Mutating a nanobody against a Maricaulis STAS/SEC14 domain protein

The target is a STAS/SEC14 domain-containing protein from Maricaulis, possibly a single domain of it: MPVILEAGSPASLLLVRFSGTLAPDGAAEDLARISEESAGYSALLADWREAEIALSTIEFMSLTDDWFRMPAARLKAAHIFHAERHKDQAMLFQTKGFLVGGQFRVFSEYGEARSWLDAWTGPRA

The starting binder is a nanobody, numbered sequentially along its chain: QVQLQESGGGLVQAGGSLRLSCAVSGITVRDYFMYWYRQAPGKQRELVAIITTSGTPDYADSAKGRFTISRDNTKNTVYLQMDNLKPEDTAVYYCNAGNGVGAYWGQGTQVTVSS

Computed backbone of the complex, before any changes:
Amino acid sequence: MPVILEAGSPASLLLVRFSGTLAPDGAAEDLARISEESAGYSALLADWREAEIALSTIEFMSLTDDWFRMPAARLKAAHIFHAERHKDQAMLFQTKGFLVGGQFRVFSEYGEARSWLDAWTGPRA
Amino acid sequence: QVQLQESGGGLVQAGGSLRLSCAVSGITVRDYFMYWYRQAPGKQRELVAIITTSGTPDYADSAKGRFTISRDNTKNTVYLQMDNLKPEDTAVYYCNAGNGVGAYWGQGTQVTVSS
């Protein structure tokens, strides 16, 4: 699956964009790669809106369990899901993160996610 | 107060069928992911089936093709139709509701499948 990783502004922000099909074969490896690349960053913005999530509900639950066990899940994170196509996935992801107490928030709009994340990335004044 | 009350369990011979019900008060099932879990003696509780807020069902491998989860929003009730039951389906079955901020559990209903 194409996952685009790049340093944001500020450079301590990792930008993750999902641009392909997230399928049962390889989904865990994609997340592990993101977690490895997250080393050296203090925050993460993950944009899922272009993703085709080709996972059943239970498969996606298992994937989010795996994610929240990874080091990257301890970063301050904004996750952006498509409001209509990903409604169930956004709720499942939010539920799992709530249970583990992660520093994250789920959005459907990029501007809201970015504003929230900028407020969280430390002192700006 | 939120209450989830399971019913419909009992003793059935292998190959038989049962329909479990989960009557819910205090929350609206439409707004929750509704789950069925089961726990056999000495085993960990395991997920059996889920129905999302959009009404999309999904099943654990052990239940696929034999069990059907459904929801009646007008009765605020969730069902588990269990067909072709096997002795390994013997367990206490629990209804569960989750919505990202809270989770509620029923008290369970016993299902016993004799060989």

All structures here are computed rather than measured, so read every effect on binding as a prediction.

Step 1. The binder's Asp58, in CDR2, hydrogen-bonds to the target's Ser56 and to the backbone of Thr57 and Ile58, and rests against those last two. What does Asp58→Trp do to binding? Prediction: it impairs binding severely, and no reliable complex emerges. A bulky indole probably cannot replace a small carboxylate that accepts hydrogen bonds at the start of a target helix.

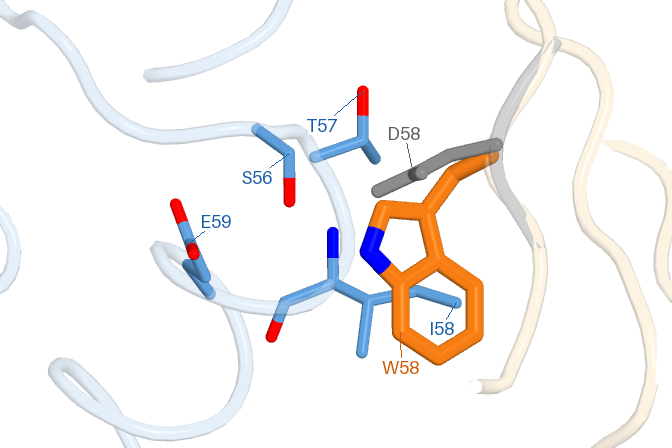
Asp58→Trp overlaid on the earlier pose near target Ser56, Thr57 and Ile58, with the old side chain gray, the new one orange and target residues blue. Dashes in these pictures mark polar contacts in a single prediction; the discussion ignores those that don't recur across predictions.

Step 2. The binder's Phe33, in CDR1, lies against the target's Asp88, Met91 and Leu92. True or false: Phe33→His would boost affinity? Prediction: true, affinity goes up. His33 keeps all three contacts and adds a hydrogen bond to the Asp88 backbone, while binder Ile50 loses touch with target Ile58. The smaller ring may fit this helix face better. This variant becomes the running best.

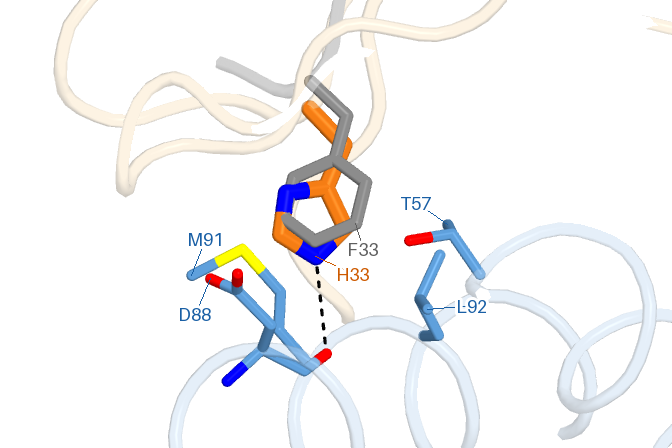
Phe33→His beside target Asp88, Met91 and Leu92.

Step 3. Binder His33 sits on the target's Asp88, Met91 and Leu92, Tyr35 meets Met61, and Thr56 grazes Thr57 and Asp88. Do His33→Asp, Tyr35→Phe and Thr56→Tyr together make a weaker binder? Prediction: yes, far weaker, with no dependable placement on the target. Repulsion between the new Asp33 and the target's Asp88 is plausible, but the three effects cannot be separated.

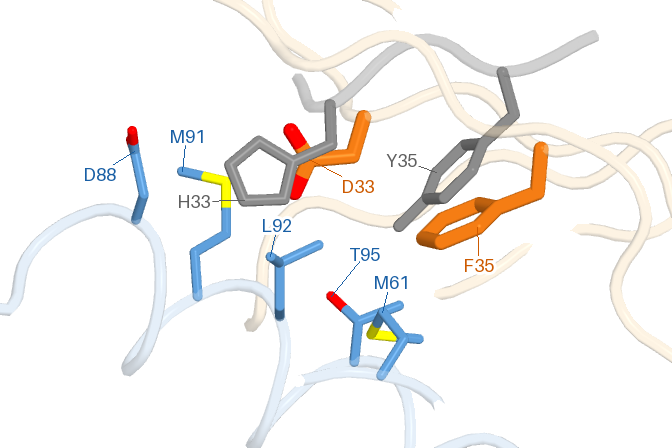
His33→Asp and Tyr35→Phe near target Met61, Asp88, Met91 and Leu92.

Step 4. The binder's Gly100, in CDR3, hydrogen-bonds through its backbone to the target's Thr95. Statement: Gly100→Lys would impair recognition. True? Prediction: true, recognition suffers greatly, and the binding mode becomes uncertain. A charged amine may be poorly accommodated on this largely nonpolar stretch of the target.

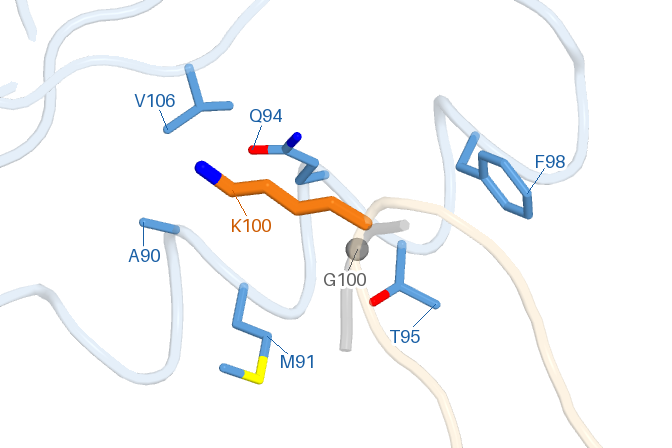
Gly100→Lys overlaid on the earlier pose near target Ala90, Met91, Gln94 and Thr95.

Step 5. The binder's Asn99, in CDR3, only brushes the target's Met91 and Thr95. What does Asn99→Glu do to binding? Prediction: it impairs binding sharply, leaving no trustworthy pose. Such light contacts explain little, though a longer, charged side chain may be costly to bury beside Met91.

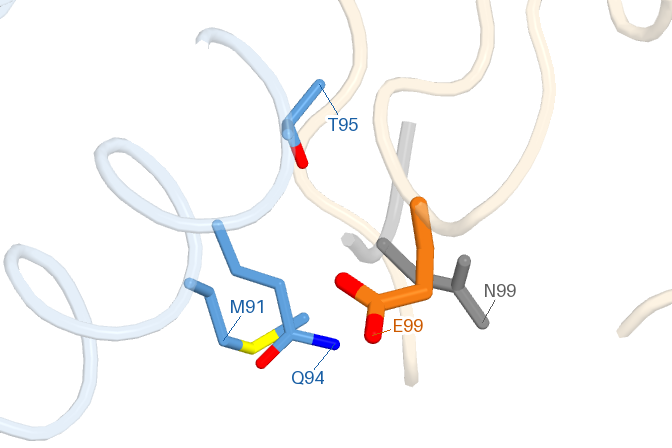
Asn99→Glu near target Met91, Gln94 and Thr95.

Step 6. Binder His33 hydrogen-bonds to the target's Asp88 backbone and touches Met91 and Leu92. True or false: His33→Ile would boost affinity? Prediction: false, affinity stays about level. Ile33 covers the same three residues without the hydrogen bond, and binder Ile50 regains target Ile58. The bond therefore seems dispensable, and a moderate size may matter more. The running best keeps His33.

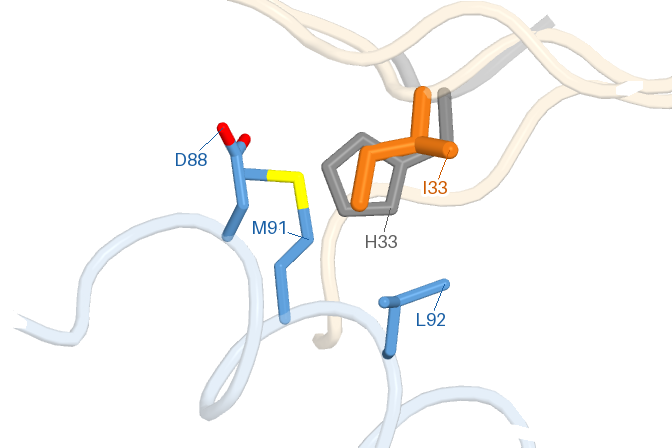
His33→Ile beside target Asp88, Met91 and Leu92.

Step 7. In the binder's CDR3, Asn99 skims the target's Met91 and Thr95, Gly100 bonds to Thr95, and Val101 skims Gln94 and Phe98. Do Asn99→Leu, Gly100→Ser and Val101→Tyr make a weaker binder? Prediction: yes, much weaker, and the complex cannot be modelled with confidence. Enlarging three consecutive residues could reshape the loop, but no single mutation can be blamed.

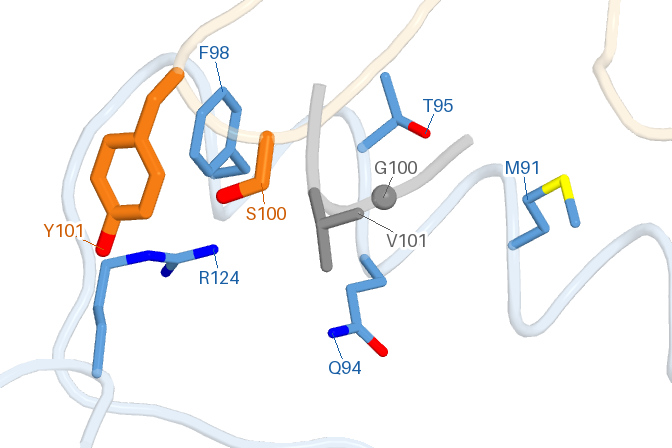
Gly100→Ser and Val101→Tyr overlaid on the earlier pose near target Met91, Gln94, Thr95 and Phe98.

Step 8. Binder Gly100 has no side chain and holds the target's Thr95 by a backbone hydrogen bond. Statement: Gly100→Phe would impair recognition. True? Prediction: not true, recognition improves. Phe100 trades that bond for contact with the target's Ala90, Met91 and Gln94. Binder Tyr35 now reaches Leu92 and Thr95, and Ile50 reaches Leu92, while binder Thr52, Thr53 and Ser54 lose their hydrogen bonds to Asp88. The added nonpolar burial apparently outweighs the lost bonds, and suits this site as lysine's charge did not. Phe100 joins His33 in the running best.

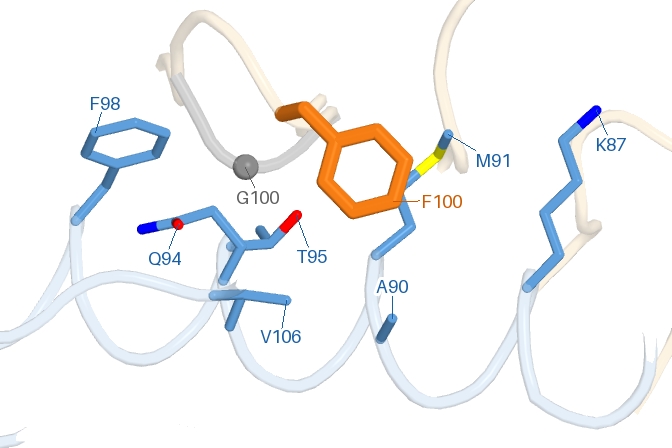
Gly100→Phe among target Ala90, Met91, Gln94, Thr95 and Val106.

Step 9. Binder Ile50 in CDR2 contacts the target's Thr57 and Leu92, Asp58 bonds to the backbone of Thr57 and Ile58, and Ala103 in CDR3 lies on Phe98 and Leu99. What do Ile50→Ser, Asp58→Ala and Ala103→Lys do to binding? Prediction: they impair it heavily, and no convincing pose remains. Together they shrink a greasy side chain, remove a hydrogen-bond acceptor and put a charge beside nonpolar residues; any of these could be responsible.

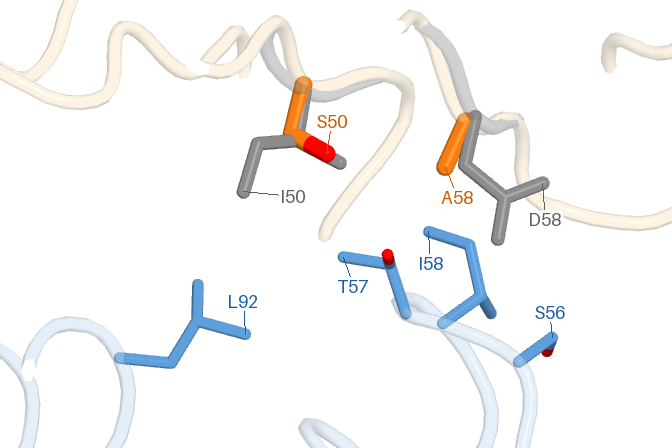
Asp58→Ala and Ile50→Ser overlaid on the earlier pose near target Thr57, Ile58 and Leu92.

Step 10. Binder Asp58 still rests on the target's Thr57 and Ile58 and bonds to their backbone. True or false: Asp58→Ile would boost affinity? Prediction: false, affinity drops steeply and the binder's placement is unresolved. Isoleucine is much smaller than tryptophan, so the shared problem is probably the missing hydrogen-bond acceptor more than bulk.

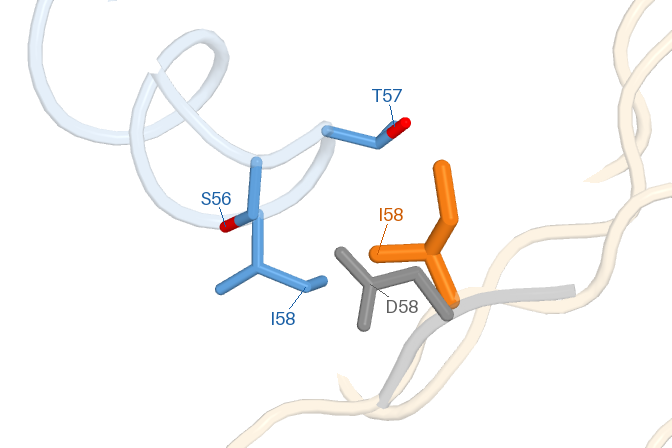
Asp58→Ile overlaid on the earlier pose near target Ser56, Thr57 and Ile58.

Step 11. Binder His33 engages the target's Asp88, Met91 and Leu92, while in CDR3 Asn96 hardly reaches Thr95 and Leu99, and Val101 hardly reaches Phe98. Do His33→Trp, Asn96→Trp and Val101→Leu make a weaker binder? Prediction: yes, far weaker. Trp33 loses the hydrogen bond but adds target Thr57, Trp96 meets Leu99, and Leu101 stays peripheral. Elsewhere, binder Tyr37 bonds to Lys96, Gln44 touches Arg69 and Ile50 moves from Leu92 to Ile58, while Thr52 and Thr53 let go of Asp88 and Met91. The two large rings may push the binder out of its fit, though neither is tested alone.

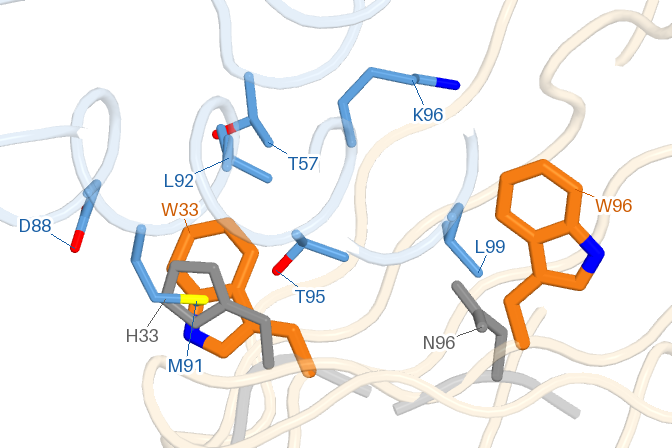
His33→Trp and Asn96→Trp near target Thr57, Asp88, Met91, Leu92 and Leu99.

Step 12. Binder Val101 makes only glancing contact with the target's Phe98. Statement: Val101→Glu would impair recognition. True? Prediction: not true, recognition stays about steady. Glu101 is just as peripheral, so its charge can probably remain in water. The running best is unchanged.

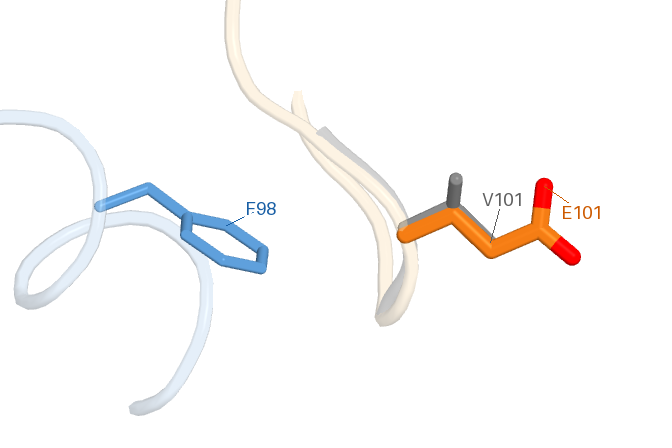
Val101→Glu near target Phe98.

Step 13. The binder's Thr53, in CDR2, leans on the target's Met91. What does Thr53→Ile do to binding? Prediction: it impairs binding greatly. Ile53 also leans on Met91, so the contacts do not explain the loss; the threonine's hydroxyl or smaller size may matter to the loop.

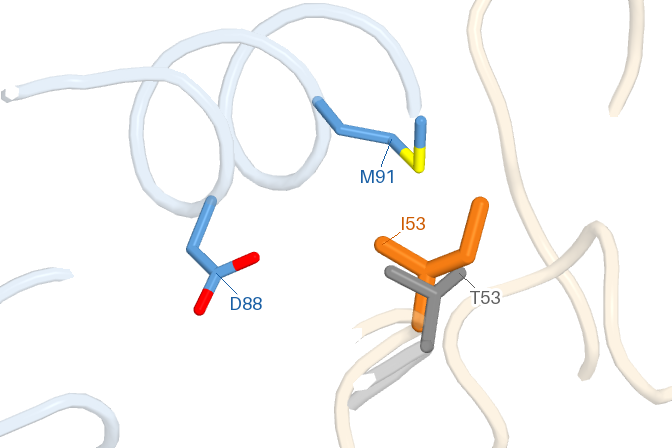
Thr53→Ile near target Asp88 and Met91.

Step 14. Binder Ile50 touches the target's Thr57 and Leu92, Thr52 touches Asp88, and Val101 grazes Phe98. True or false: Ile50→Val, Thr52→Leu and Val101→Glu would boost affinity? Prediction: true, affinity rises. Val50 keeps Thr57 and exchanges Leu92 for Met61, Leu52 lies against Asp88, and Glu101 remains at the rim. Since Val101→Glu alone changes little, the gain likely comes from a better CDR2 fit at position 50, 52 or both. All three mutations enter the running best.

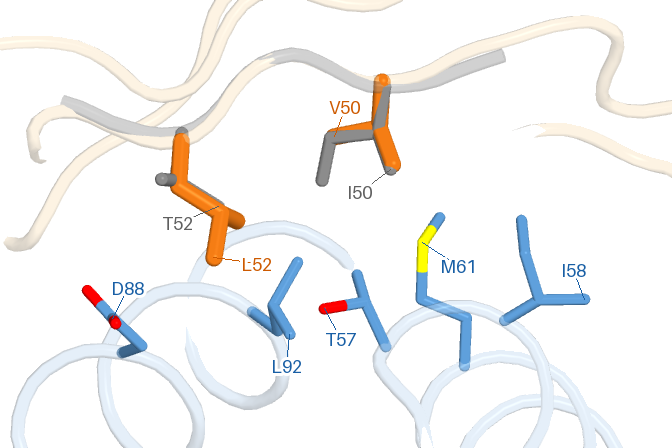
Ile50→Val and Thr52→Leu near target Thr57, Met61, Asp88 and Leu92.

Step 15. Binder Asn99 now sits against the target's Met91. Does Asn99→Ser make a weaker binder? Prediction: no, binding is essentially unchanged. Ser99 keeps the Met91 contact. Set beside the glutamate result, this suggests that a small, neutral polar residue suits the position. Asn99 stays.

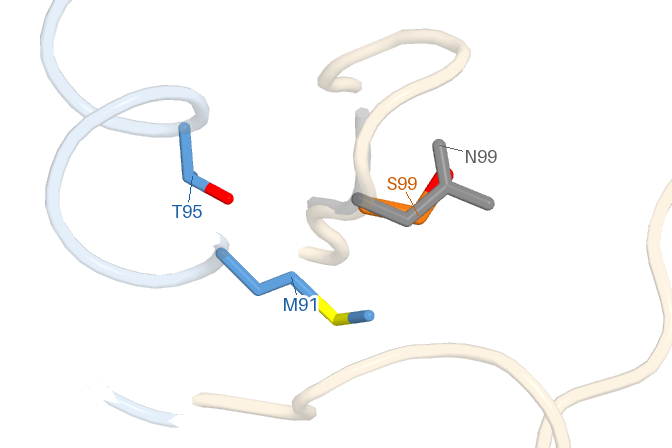
Asn99→Ser near target Met91 and Thr95.

Step 16. Binder Asp58 continues to hydrogen-bond to the backbone of the target's Thr57 and Ile58. Statement: Asp58→Asn would impair recognition. True? Prediction: not true, recognition holds roughly steady. Asn58 bonds to Thr57 and touches both residues, although binder Leu47, Val50 and Phe100 lose contact with Ile58, Met61 and Val106, respectively. A compact hydrogen-bonding group seems to matter more than negative charge. The running best retains Asp58.

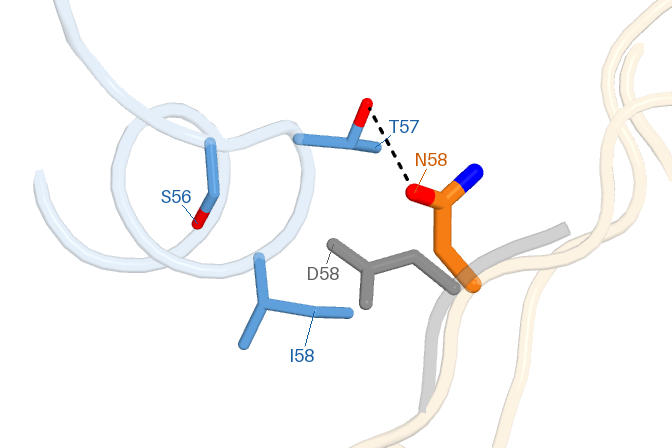
Asp58→Asn beside target Ser56, Thr57 and Ile58.

Step 17. Binder His33 covers the target's Asp88, Met91 and Leu92, Phe100 covers Ala90, Met91, Gln94 and Val106, and Glu101 brushes Phe98. What do His33→Phe, Phe100→Met and Glu101→Asp do to binding? Prediction: they impair it severely. Phe33 lacks the hydrogen bond, Met100 misses Ala90, and Asp101 remains marginal. Binder Val50 and Leu52 also part from Met61 and Asp88. Undoing the step 2 mutation and giving up the ring at 100 may both contribute, in unknown shares.

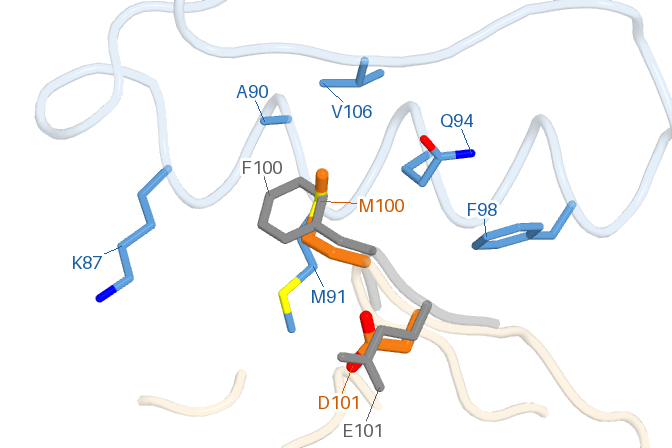
Phe100→Met and Glu101→Asp near target Ala90, Met91, Gln94, Phe98 and Val106.

Step 18. Binder Phe100 spreads across the target's Ala90, Met91, Gln94 and Val106. True or false: Phe100→Thr would boost affinity? Prediction: false, affinity goes down. Thr100 reaches only Met91 and Val106. Binder Asn99 gains a backbone hydrogen bond to Thr95, but Val50 loses Met61. The short side chain probably leaves too much of this patch uncovered, and Phe100 stays.

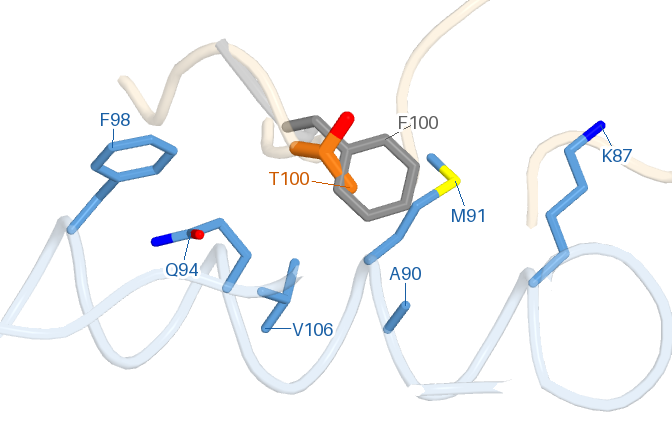
Phe100→Thr near target Ala90, Met91, Gln94 and Val106.

The best design overall comes from step 14 and carries Phe33→His, Ile50→Val, Thr52→Leu, Gly100→Phe and Val101→Glu. It is predicted to bind far better than the starting nanobody, through a confidently modelled interface.

Its sequence is: QVQLQESGGGLVQAGGSLRLSCAVSGITVRDYHMYWYRQAPGKQRELVAVILTSGTPDYADSAKGRFTISRDNTKNTVYLQMDNLKPEDTAVYYCNAGNFEGAYWGQGTQVTVSS

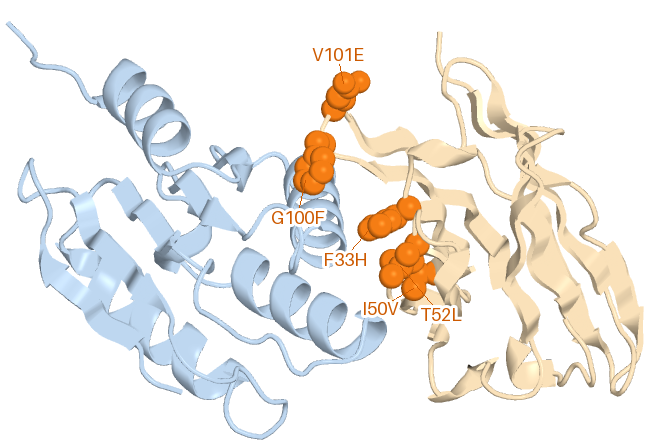
The whole final complex, with the target pale blue, the binder pale orange and the side chains that differ from the start as orange spheres.

The predictions favor a binder that covers the target's helical face from Asp88 to Leu99 while holding the start of the helix at Thr57 and Ile58. That hold calls for a compact hydrogen-bonding residue at binder position 58, Asp or Asn. Position 33 does best with a mid-sized His or Ile over Asp88, Met91 and Leu92, and position 100 with Phe across Ala90, Met91, Gln94 and Val106. Beside target Met91, the predictions favor Thr at binder position 53 and Asn or Ser at 99. Val50 and Leu52 are favored together, while position 101 tolerates either Val or Glu. Binder Tyr35, Leu47, Ala103 and Trp105 complete the largely nonpolar cover over the target's Ile58, Met61, Leu92, Thr95, Phe98 and Leu99, though none is tested alone.

The predictions argue against Trp or Ile at binder position 58, Ile at 53, Glu at 99, and Lys or Thr at 100. They also warn, less specifically, against adding several bulky side chains at once.